A minibinder against a Geothrix VapC toxin

An arginine in a short loop of the target stood out at this site, touching the starting binder through both backbone and side chain. The target was a VapC family toxin from a type II toxin-antitoxin system of an unclassified Geothrix, and the binder was a helical miniprotein of 70 residues. All structures and binding effects here were computed, not measured.

Target sequence: MKRFLLDSNVCIACLRRKPWALKALAGVSRASVAVSPLTVGELVIGAHLSEDPNRELSKVEEFLRPIQVLPFGREEAYQWAALDAQLRRLGNRIETEDAMIAATALAHEMILVTGNTKHFNRVKGLKVVDWEHHPPKGGSGS

Starting binder: DWQRLRPLLLDVFEGMSPAEEDALYERLVRAVVDGDEAVLEEFADPDPSPRNRGYNRVLRRRRRRRRRRR

Structure prediction before any mutation:
């Protein structure tokens, strides 16, 4: 079964009810989707900065409730450090948060779902998909 | 996993009876199943809205930091 790690931009599109995001989320199984704590933090920051923080936070919390939150512990930290060092040596450094999310996806052998595919394509071994332009295929396993 | 869609309507449900909430939710689910883009667009939040200000700041901040760290 393919497993998907959602970036913040994908989750935000869901919260905004973008048609492509709603169709994509509905087309994958509950068990196949996860987020990193970095994404959780960014969604909660967005809620705090909104016009009505309490209402938006409730929406974010309920959105996340059925979604697995992966750890960022020792294994993920080692992956992140190795990735960041490799990218620095090649002159291809990406933002720290992006590198940590990529490391989480690598550590858990997940496909990263993001609208910023060019950015993440610098990361060797990382599978990246843009659900807006390449929707997940429907089927018995979706 | 249609249950995953219902939380996305919490802000729209404000002031509705349970029956009204269920009807609205069923309409959304049917539009997703049928691929009815016109109905799906009725549910979408407009990008420039007060509700989305916080998310826009989060997304914009990451893009600016990437450029500055180059």
């Amino acid at each position: 079964m393919k497993r998907f790690l959602l970036d913040s931009n994908v989750c935000i599109a869901c919260l905004r009810r973008k048609p492509w995001a709603l169709k994509a989320l509905a087309g994958v199984s509950r068990a196949s989707v996860a987020v990193s704590p970095l994404t959780v933090g960014e969604l909660v920051i967005g809620a705090h900065l909104s016009e009505d923080p309490n209402r938006e936070l409730s929406k974010v919390e309920e959105f996340l409730r059925p979604i697995q939150v992966l750890p960022f512990g020792r294994e993920e930290a080692y992956q992140w450090a190795a990735l960041d060092a490799q990218l620095r040596r090649l002159g291809n450094r990406i933002e720290t948060e992006d590198a940590m999310i990529a490391a989480t996806a690598l550590a858990h052998e997940m496909i990263l779902v993001t609208g910023n595919t060019k950015h993440f394509n610098r990361v060797k071994g990382l599978k990246v998909v843009d659900w807006e332009h390449h929707p997940p295929k429907g089927g018995s396993g979706s | 996993d249609w249950q995953r869609l219902r939380p996305l309507l919490l802000d729209v449900f404000e002031g509705m009876s349970p029956a009204e909430e269920d009807a609205l939710y069923e309409r959304l689910v049917r539009a997703v199943v049928d691929g009815d883009e016109a109905v799906l667009e009725e549910f979408a939040d407009p990008d420039p809205s007060p509700r989305n200000r916080g998310y826009n700041r989060v997304l914009r901040r990451r893009r600016r930091r990437r450029r500055r760290r180059r």

That arginine was target R16, followed by R17 and K18. The binder's first helix lay against target L15, L22, L25 and F63, while its arginine-rich fourth helix ran past target I12 toward the acidic E42, E95 and D98.

With Q3E+A44Y, in round 1, predicted binding weakened. Binder Q3 had hydrogen-bonded to target R30, but the glutamate found no steady partner despite its complementary charge. Binder Y44 lay against target R16, K18 and P19, a stretch the alanine had only grazed, while neighbouring binder D45 lost its salt bridge to target R17. The added packing apparently did not cover the losses.

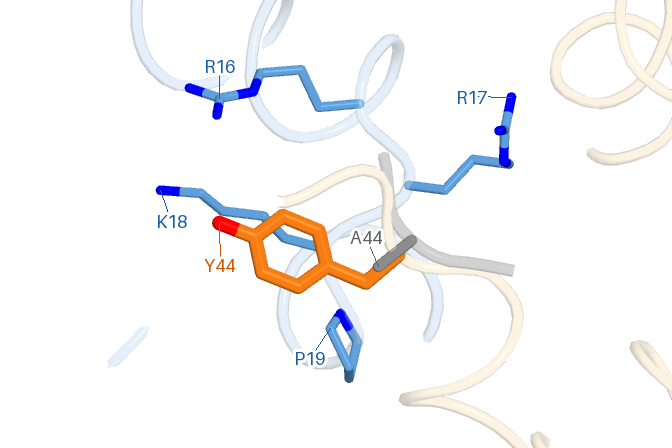
A44Y beside target R16, R17, K18 and P19, with the old side chain gray, the new one orange and target residues blue. In every panel, a dashed line is a polar contact in that particular model; the discussion ignores those that don't recur across predictions.

What Y55V+N56D+R65N+R66A did in round 2 was sharply reduce predicted binding, leaving no reliable model of the complex. In the fourth helix, binder Y55 had nestled among target I12, L15 and G46 and hydrogen-bonded to target E56, while binder N56 had bonded to target R16. The two replaced arginines had hardly touched the target, so I suspected the loss of the ring.

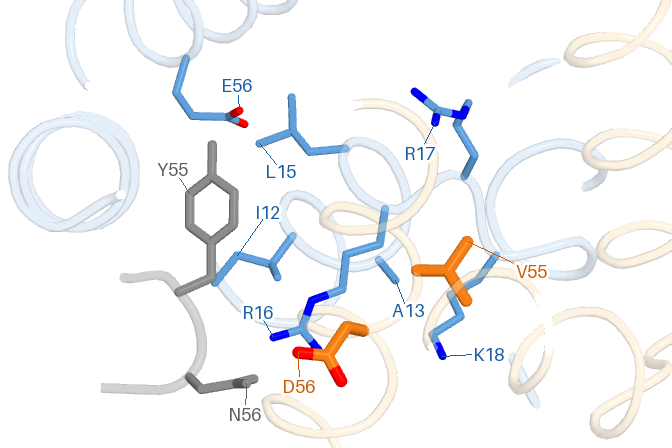
Y55V+N56D laid onto the earlier pose, near target I12, L15, R16 and E56.

Once P7R+R65G was present, in round 3, the binder's modelled hold loosened greatly, and its placement became uncertain. Binder P7 had rested against target E62, where an arginine might seem welcome. Glycine may have destabilized the fourth helix, but the old contacts did not explain so large a drop.

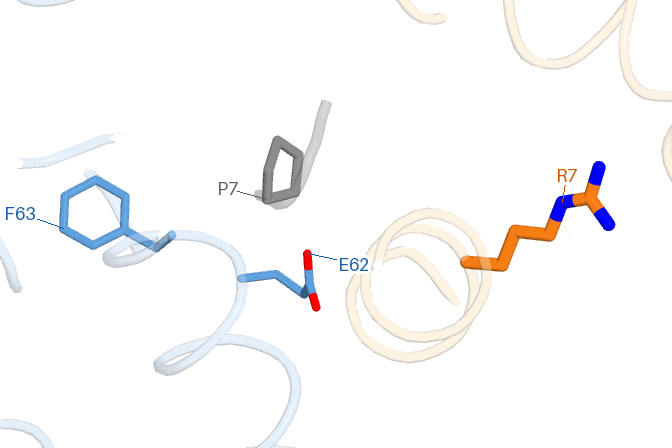
P7R laid onto the earlier pose, beside target E62 and F63.

In the R51S+Y55F variant of round 4, the predicted bond with the target was far weaker than in the running best, still the starting design. No dependable pose emerged. Removing binder R51 should have eased repulsion from target R55, so suspicion fell on the missing tyrosine hydroxyl, which had bonded to target E56.

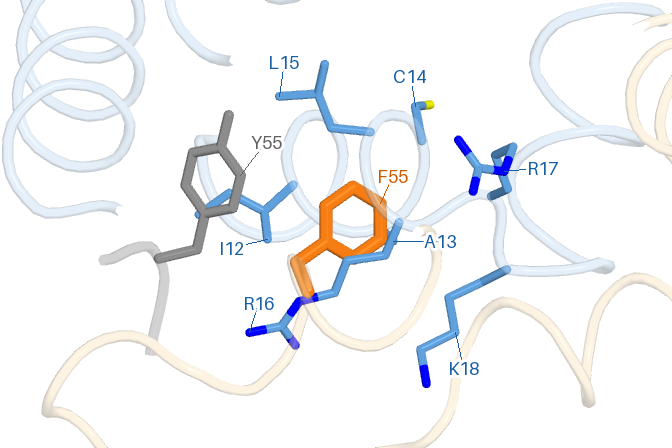
Y55F laid onto the earlier pose, near target I12, L15, R16 and R17.

Under D1G+Y55F, in round 5, computed affinity fell steeply, and again the binder could not be placed with confidence. The same hydroxyl was gone, along with the N-terminal aspartate that had paired with target R30. The shared swap suggested that this design relied on its hydrogen bond to target E56, though Y55F had not been tested alone.

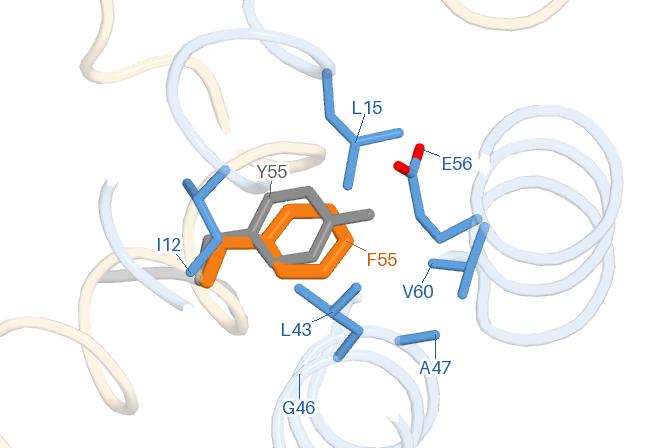
Y55F among target I12, L15, L43, G46, E56 and V60.

With L40I+R62Y, in round 6, predicted binding weakened severely and no convincing complex formed. Binder L40, in the third helix, had touched target P19 and K23, and isoleucine was a modest change there. Binder R62 had formed salt bridges with target D7, E42 and D98. Tyrosine cannot balance such an acidic cluster, which made it the likelier cause.

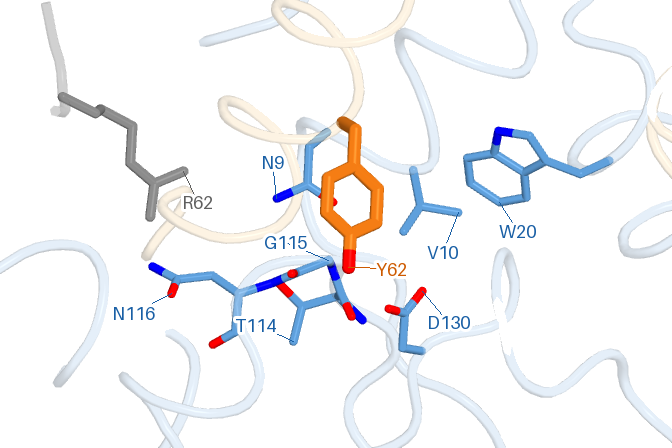
R62Y laid onto the earlier pose, near target N9, V10, T114 and N116.

What D1G+W2Y did in round 7 was boost predicted binding, and this became the running best. Binder G1 gave up the salt bridge to target R30, while Y2 leaned on target A26 as the tryptophan had. Elsewhere, binder L8 gained a backbone hydrogen bond with target K59, binder D11 reached target R55, and binder L28 met target L22. A less bulky N-terminus may have let the helices settle better.

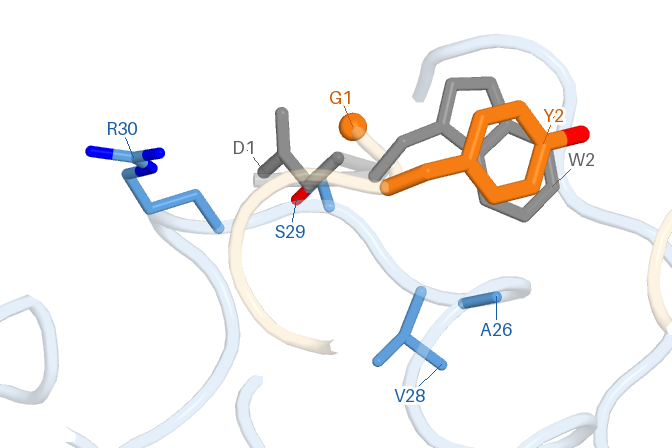
D1G+W2Y beside target A26, V28, S29 and R30.

When A44E+Y55F was added in round 8, the modelled hold loosened drastically, with no trustworthy pose. A glutamate at binder position 44 might have suited the nearby target R16 and R17. But binder Y55 had still been hydrogen-bonded to target E56 in the running best, and losing that bond again seemed a plausible cause.

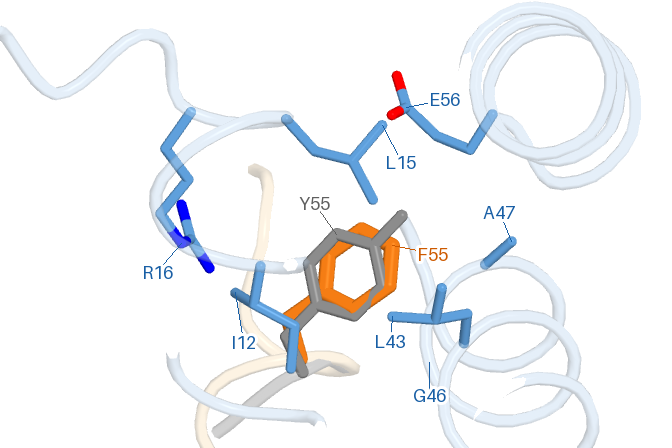
Y55F surrounded by target I12, L15, L43, G46 and E56.

In the R4L+A44Y variant of round 9, the predicted bond was stronger than in the running best, and both swaps were carried forward. Binder L4 gave up the arginine's hydrogen bonds to the backbone of target L25 and V28, stayed against target L25 and R30, and reached target P66. Binder G1 now bonded backbone to backbone with target L25, A26 and V28. Binder Y44 made the same contacts as in round 1, so the difference probably lay at the N-terminal end, where leucine suited a largely nonpolar patch and removed a positive charge beside target R30.

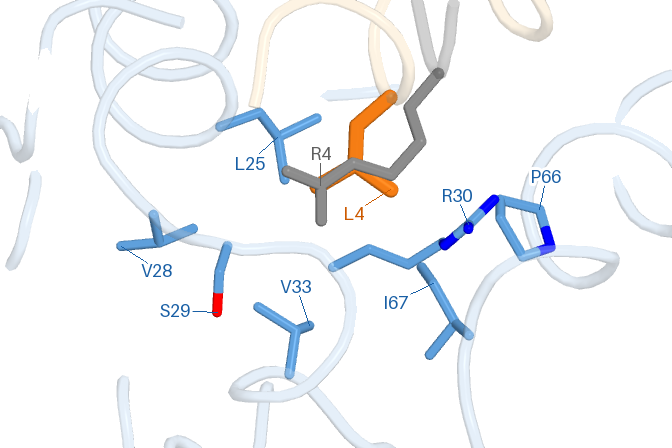
R4L among target L25, V28, R30, V33 and P66.

Under Y44Q+D47E, in round 10, computed affinity held about steady, and the running best stayed. Binder Q44 still lay along the target loop, touching R17, K18 and P19, so a ring seemed unnecessary there. Binder E47 lost the aspartate's salt bridge to target R16. In possible compensation, binder P50 engaged target E51, and binder Y55 recovered its hydrogen bond to target E56, which the running best no longer made.

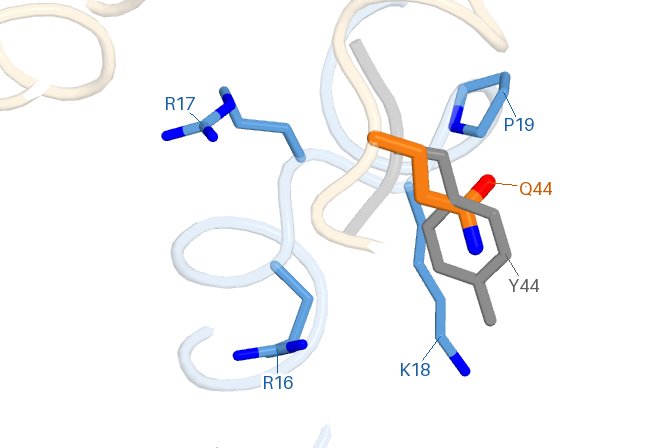
Y44Q beside target R16, R17, K18 and P19.

With E14S+D45R+Y55L+R70I, in round 11, predicted binding weakened greatly. Binder L55 touched only target I12, whereas the tyrosine had also reached L15, L43, G46 and V60. Binder S14 lost the salt bridge to target R55, and binder R45 lost the backbone pairing with target R16 while bringing positive charge to a basic loop. Binder position 70 made no steady contact either way. Any of the other swaps could have contributed.

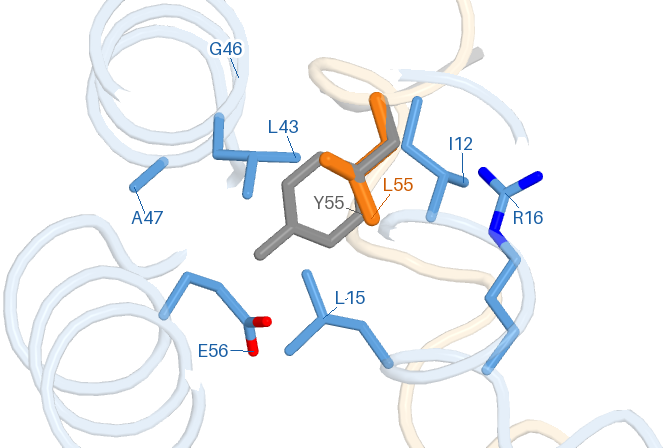
Y55L among target I12, L15, L43, G46 and E56.

What L4F+L8F+V12D+N52F did in round 12 was cut predicted binding severely, leaving the pose unresolved. Binder L8 had fitted among target C14, L15, R17 and F63, and binder L4 sat one turn away on the same face. Enlarging both may have crowded the first helix off the target. Binder V12 and N52 had offered little direct contact to lose.

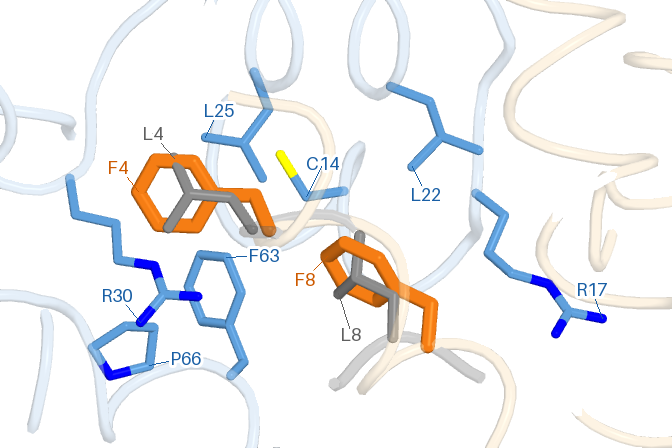
L4F+L8F near target C14, R17, L25, R30, F63 and P66.

Once D45G+R69I was present, in round 13, the modelled hold loosened. Binder G45 kept the backbone hydrogen bond with target R16 but had no side chain to rest on it, and binder D47 lost its salt bridge to that arginine. Binder I69 gave up the salt bridge to target E95 and only brushed target H119 and R122. Either site could have accounted for the decline.

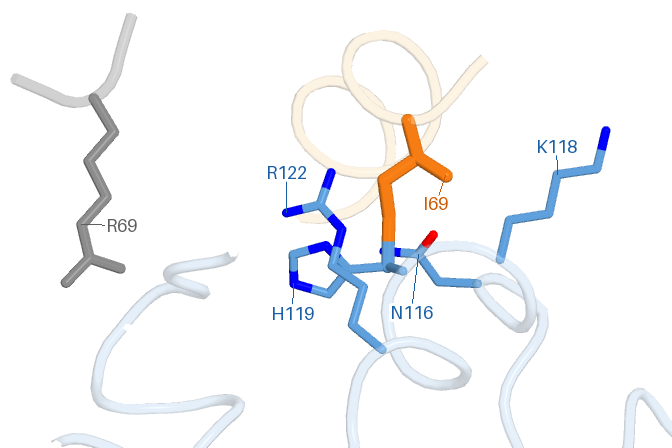
R69I near target N116, H119 and R122, with the old binder laid onto the new pose.

In the P7D+L8K+R57F+V58A variant of round 14, the predicted bond was much weaker than in the running best, and no credible arrangement emerged. Aspartate at binder position 7 would have faced the like charge of target E62, and lysine at position 8 would have entered a largely hydrophobic pocket. Both looked costly, though binder R57 had also contacted target L49, and binder V58 target E42 and I45.

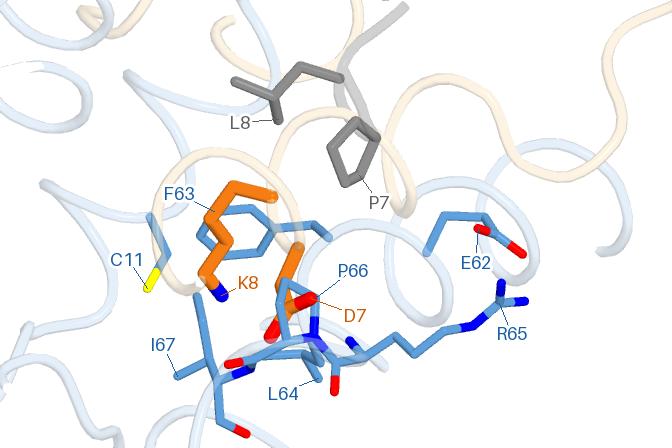
P7D+L8K laid onto the earlier pose, near target E62, F63 and P66.

Under L4F+E37F, in round 15, computed affinity went down. Binder F4 kept the leucine's partners and added target V33 and I67, but binder L5 slipped off target L25. In the third helix, binder F37 traded a salt bridge with target K23 for contact with target P19. Extra hydrophobic bulk apparently did not repay what it displaced.

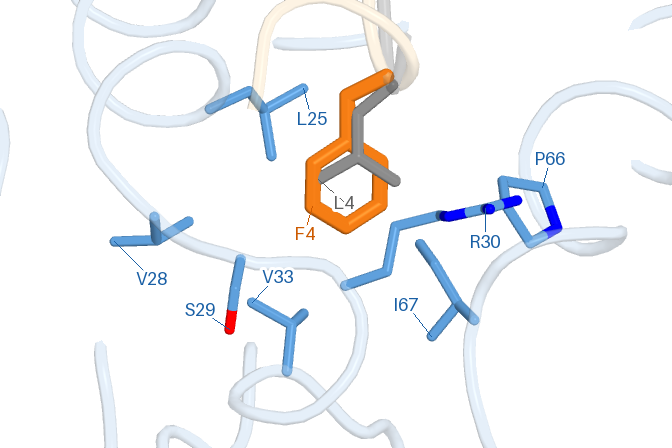
L4F among target L25, R30, V33, P66 and I67.

With L24Q+G35D+R51S+Y55F, in round 16, predicted binding improved, giving a new running best. Binder D35, in a loop, gained a salt bridge to target K23, while binder Q24 made no steady contact and S51 only skimmed target S50, E51 and D52. Binder F55 sat among target I12, L43, G46 and V60. R51S+Y55F had fared badly in round 4, but by now the tyrosine had no bond to target E56, so its hydroxyl may have become dispensable. The new salt bridge may also have helped, though no swap was isolated.

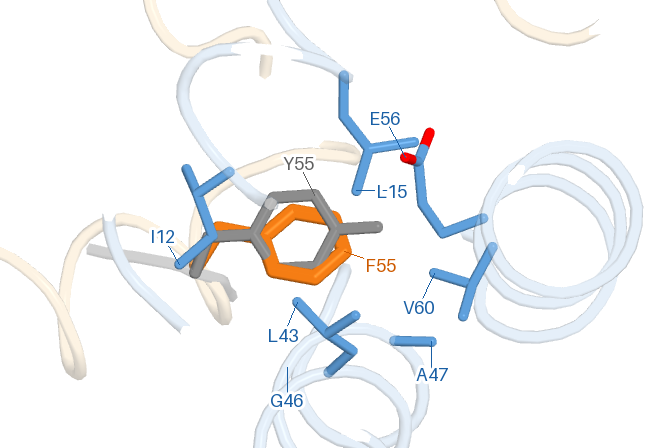
Y55F among target I12, L43, G46, E56 and V60.

What D45I+R68E did in round 17 was leave predicted binding much as it was, and neither swap was kept. Binder I45 preserved the backbone pairing with target R16 and lay against both R16 and R17, while binder position 68 stayed clear of the target. Negative charge at binder position 45 therefore seemed optional.

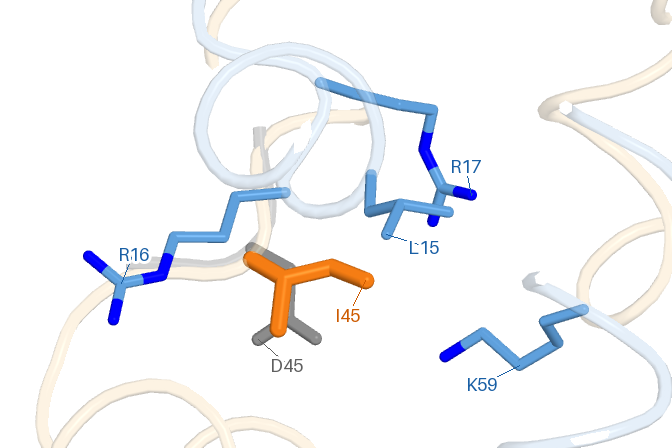
D45I beside target L15, R16, R17 and K59.

When D45I+R57V was present, in round 18, the modelled hold stayed about the same, and the running best stood. Binder I45 again lay along target R16 and R17, and binder V57 made a nonpolar contact with target L49, which the arginine had only grazed. Binder N56 lost its hydrogen bond to target R16, perhaps cancelling those gains.

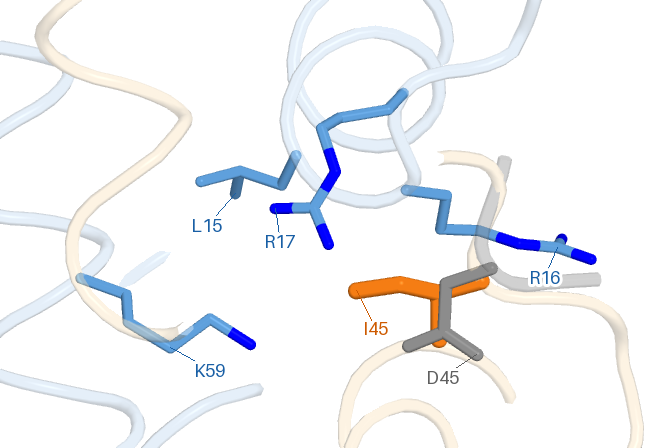
D45I with target L15, R16, R17 and K59 around it.

The best design overall came from round 16 and carried D1G+W2Y+R4L+L24Q+G35D+A44Y+R51S+Y55F. It was predicted to bind far better than the start, with a confidently modelled interface.

Final binder: GYQLLRPLLLDVFEGMSPAEEDAQYERLVRAVVDDDEAVLEEFYDPDPSPSNRGFNRVLRRRRRRRRRRR

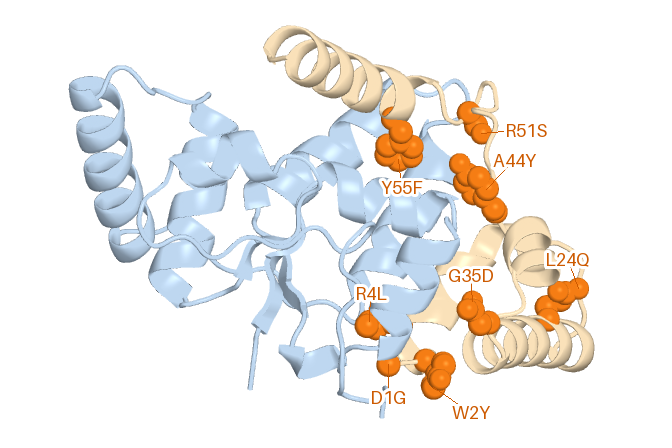
The whole final complex, with the target pale blue, the binder pale orange and side chains that differ from the start as orange spheres.

The predictions favored a binder with a compact N-terminus, G1 and Y2, against target L25 to V28, and with leucines at positions 4, 5 and 8 on the nonpolar surface around target L15, L22, L25 and F63. They favored an aromatic ring at binder position 55 among target I12, L43, G46 and V60, with phenylalanine tolerated only in the later background. Along the target's R16 loop, backbone pairing from binder position 45 and some side-chain packing from positions 44 and 45 seemed to matter more than exact identity.

Around those anchors, the models favored complementary charge: binder acids at 11 and 14 for target R17 and R55, acids at 35 and 37 for target K23, and fourth-helix arginines, notably 62 and 69, for target E42, D98 and E95. The changes to avoid, all inferred from combined swaps, were phenylalanine at binder position 4 or 8, charge at 8, a smaller aliphatic residue at 55, and hydrophobic replacements for the salt-bridging residues at 37, 62 and 69.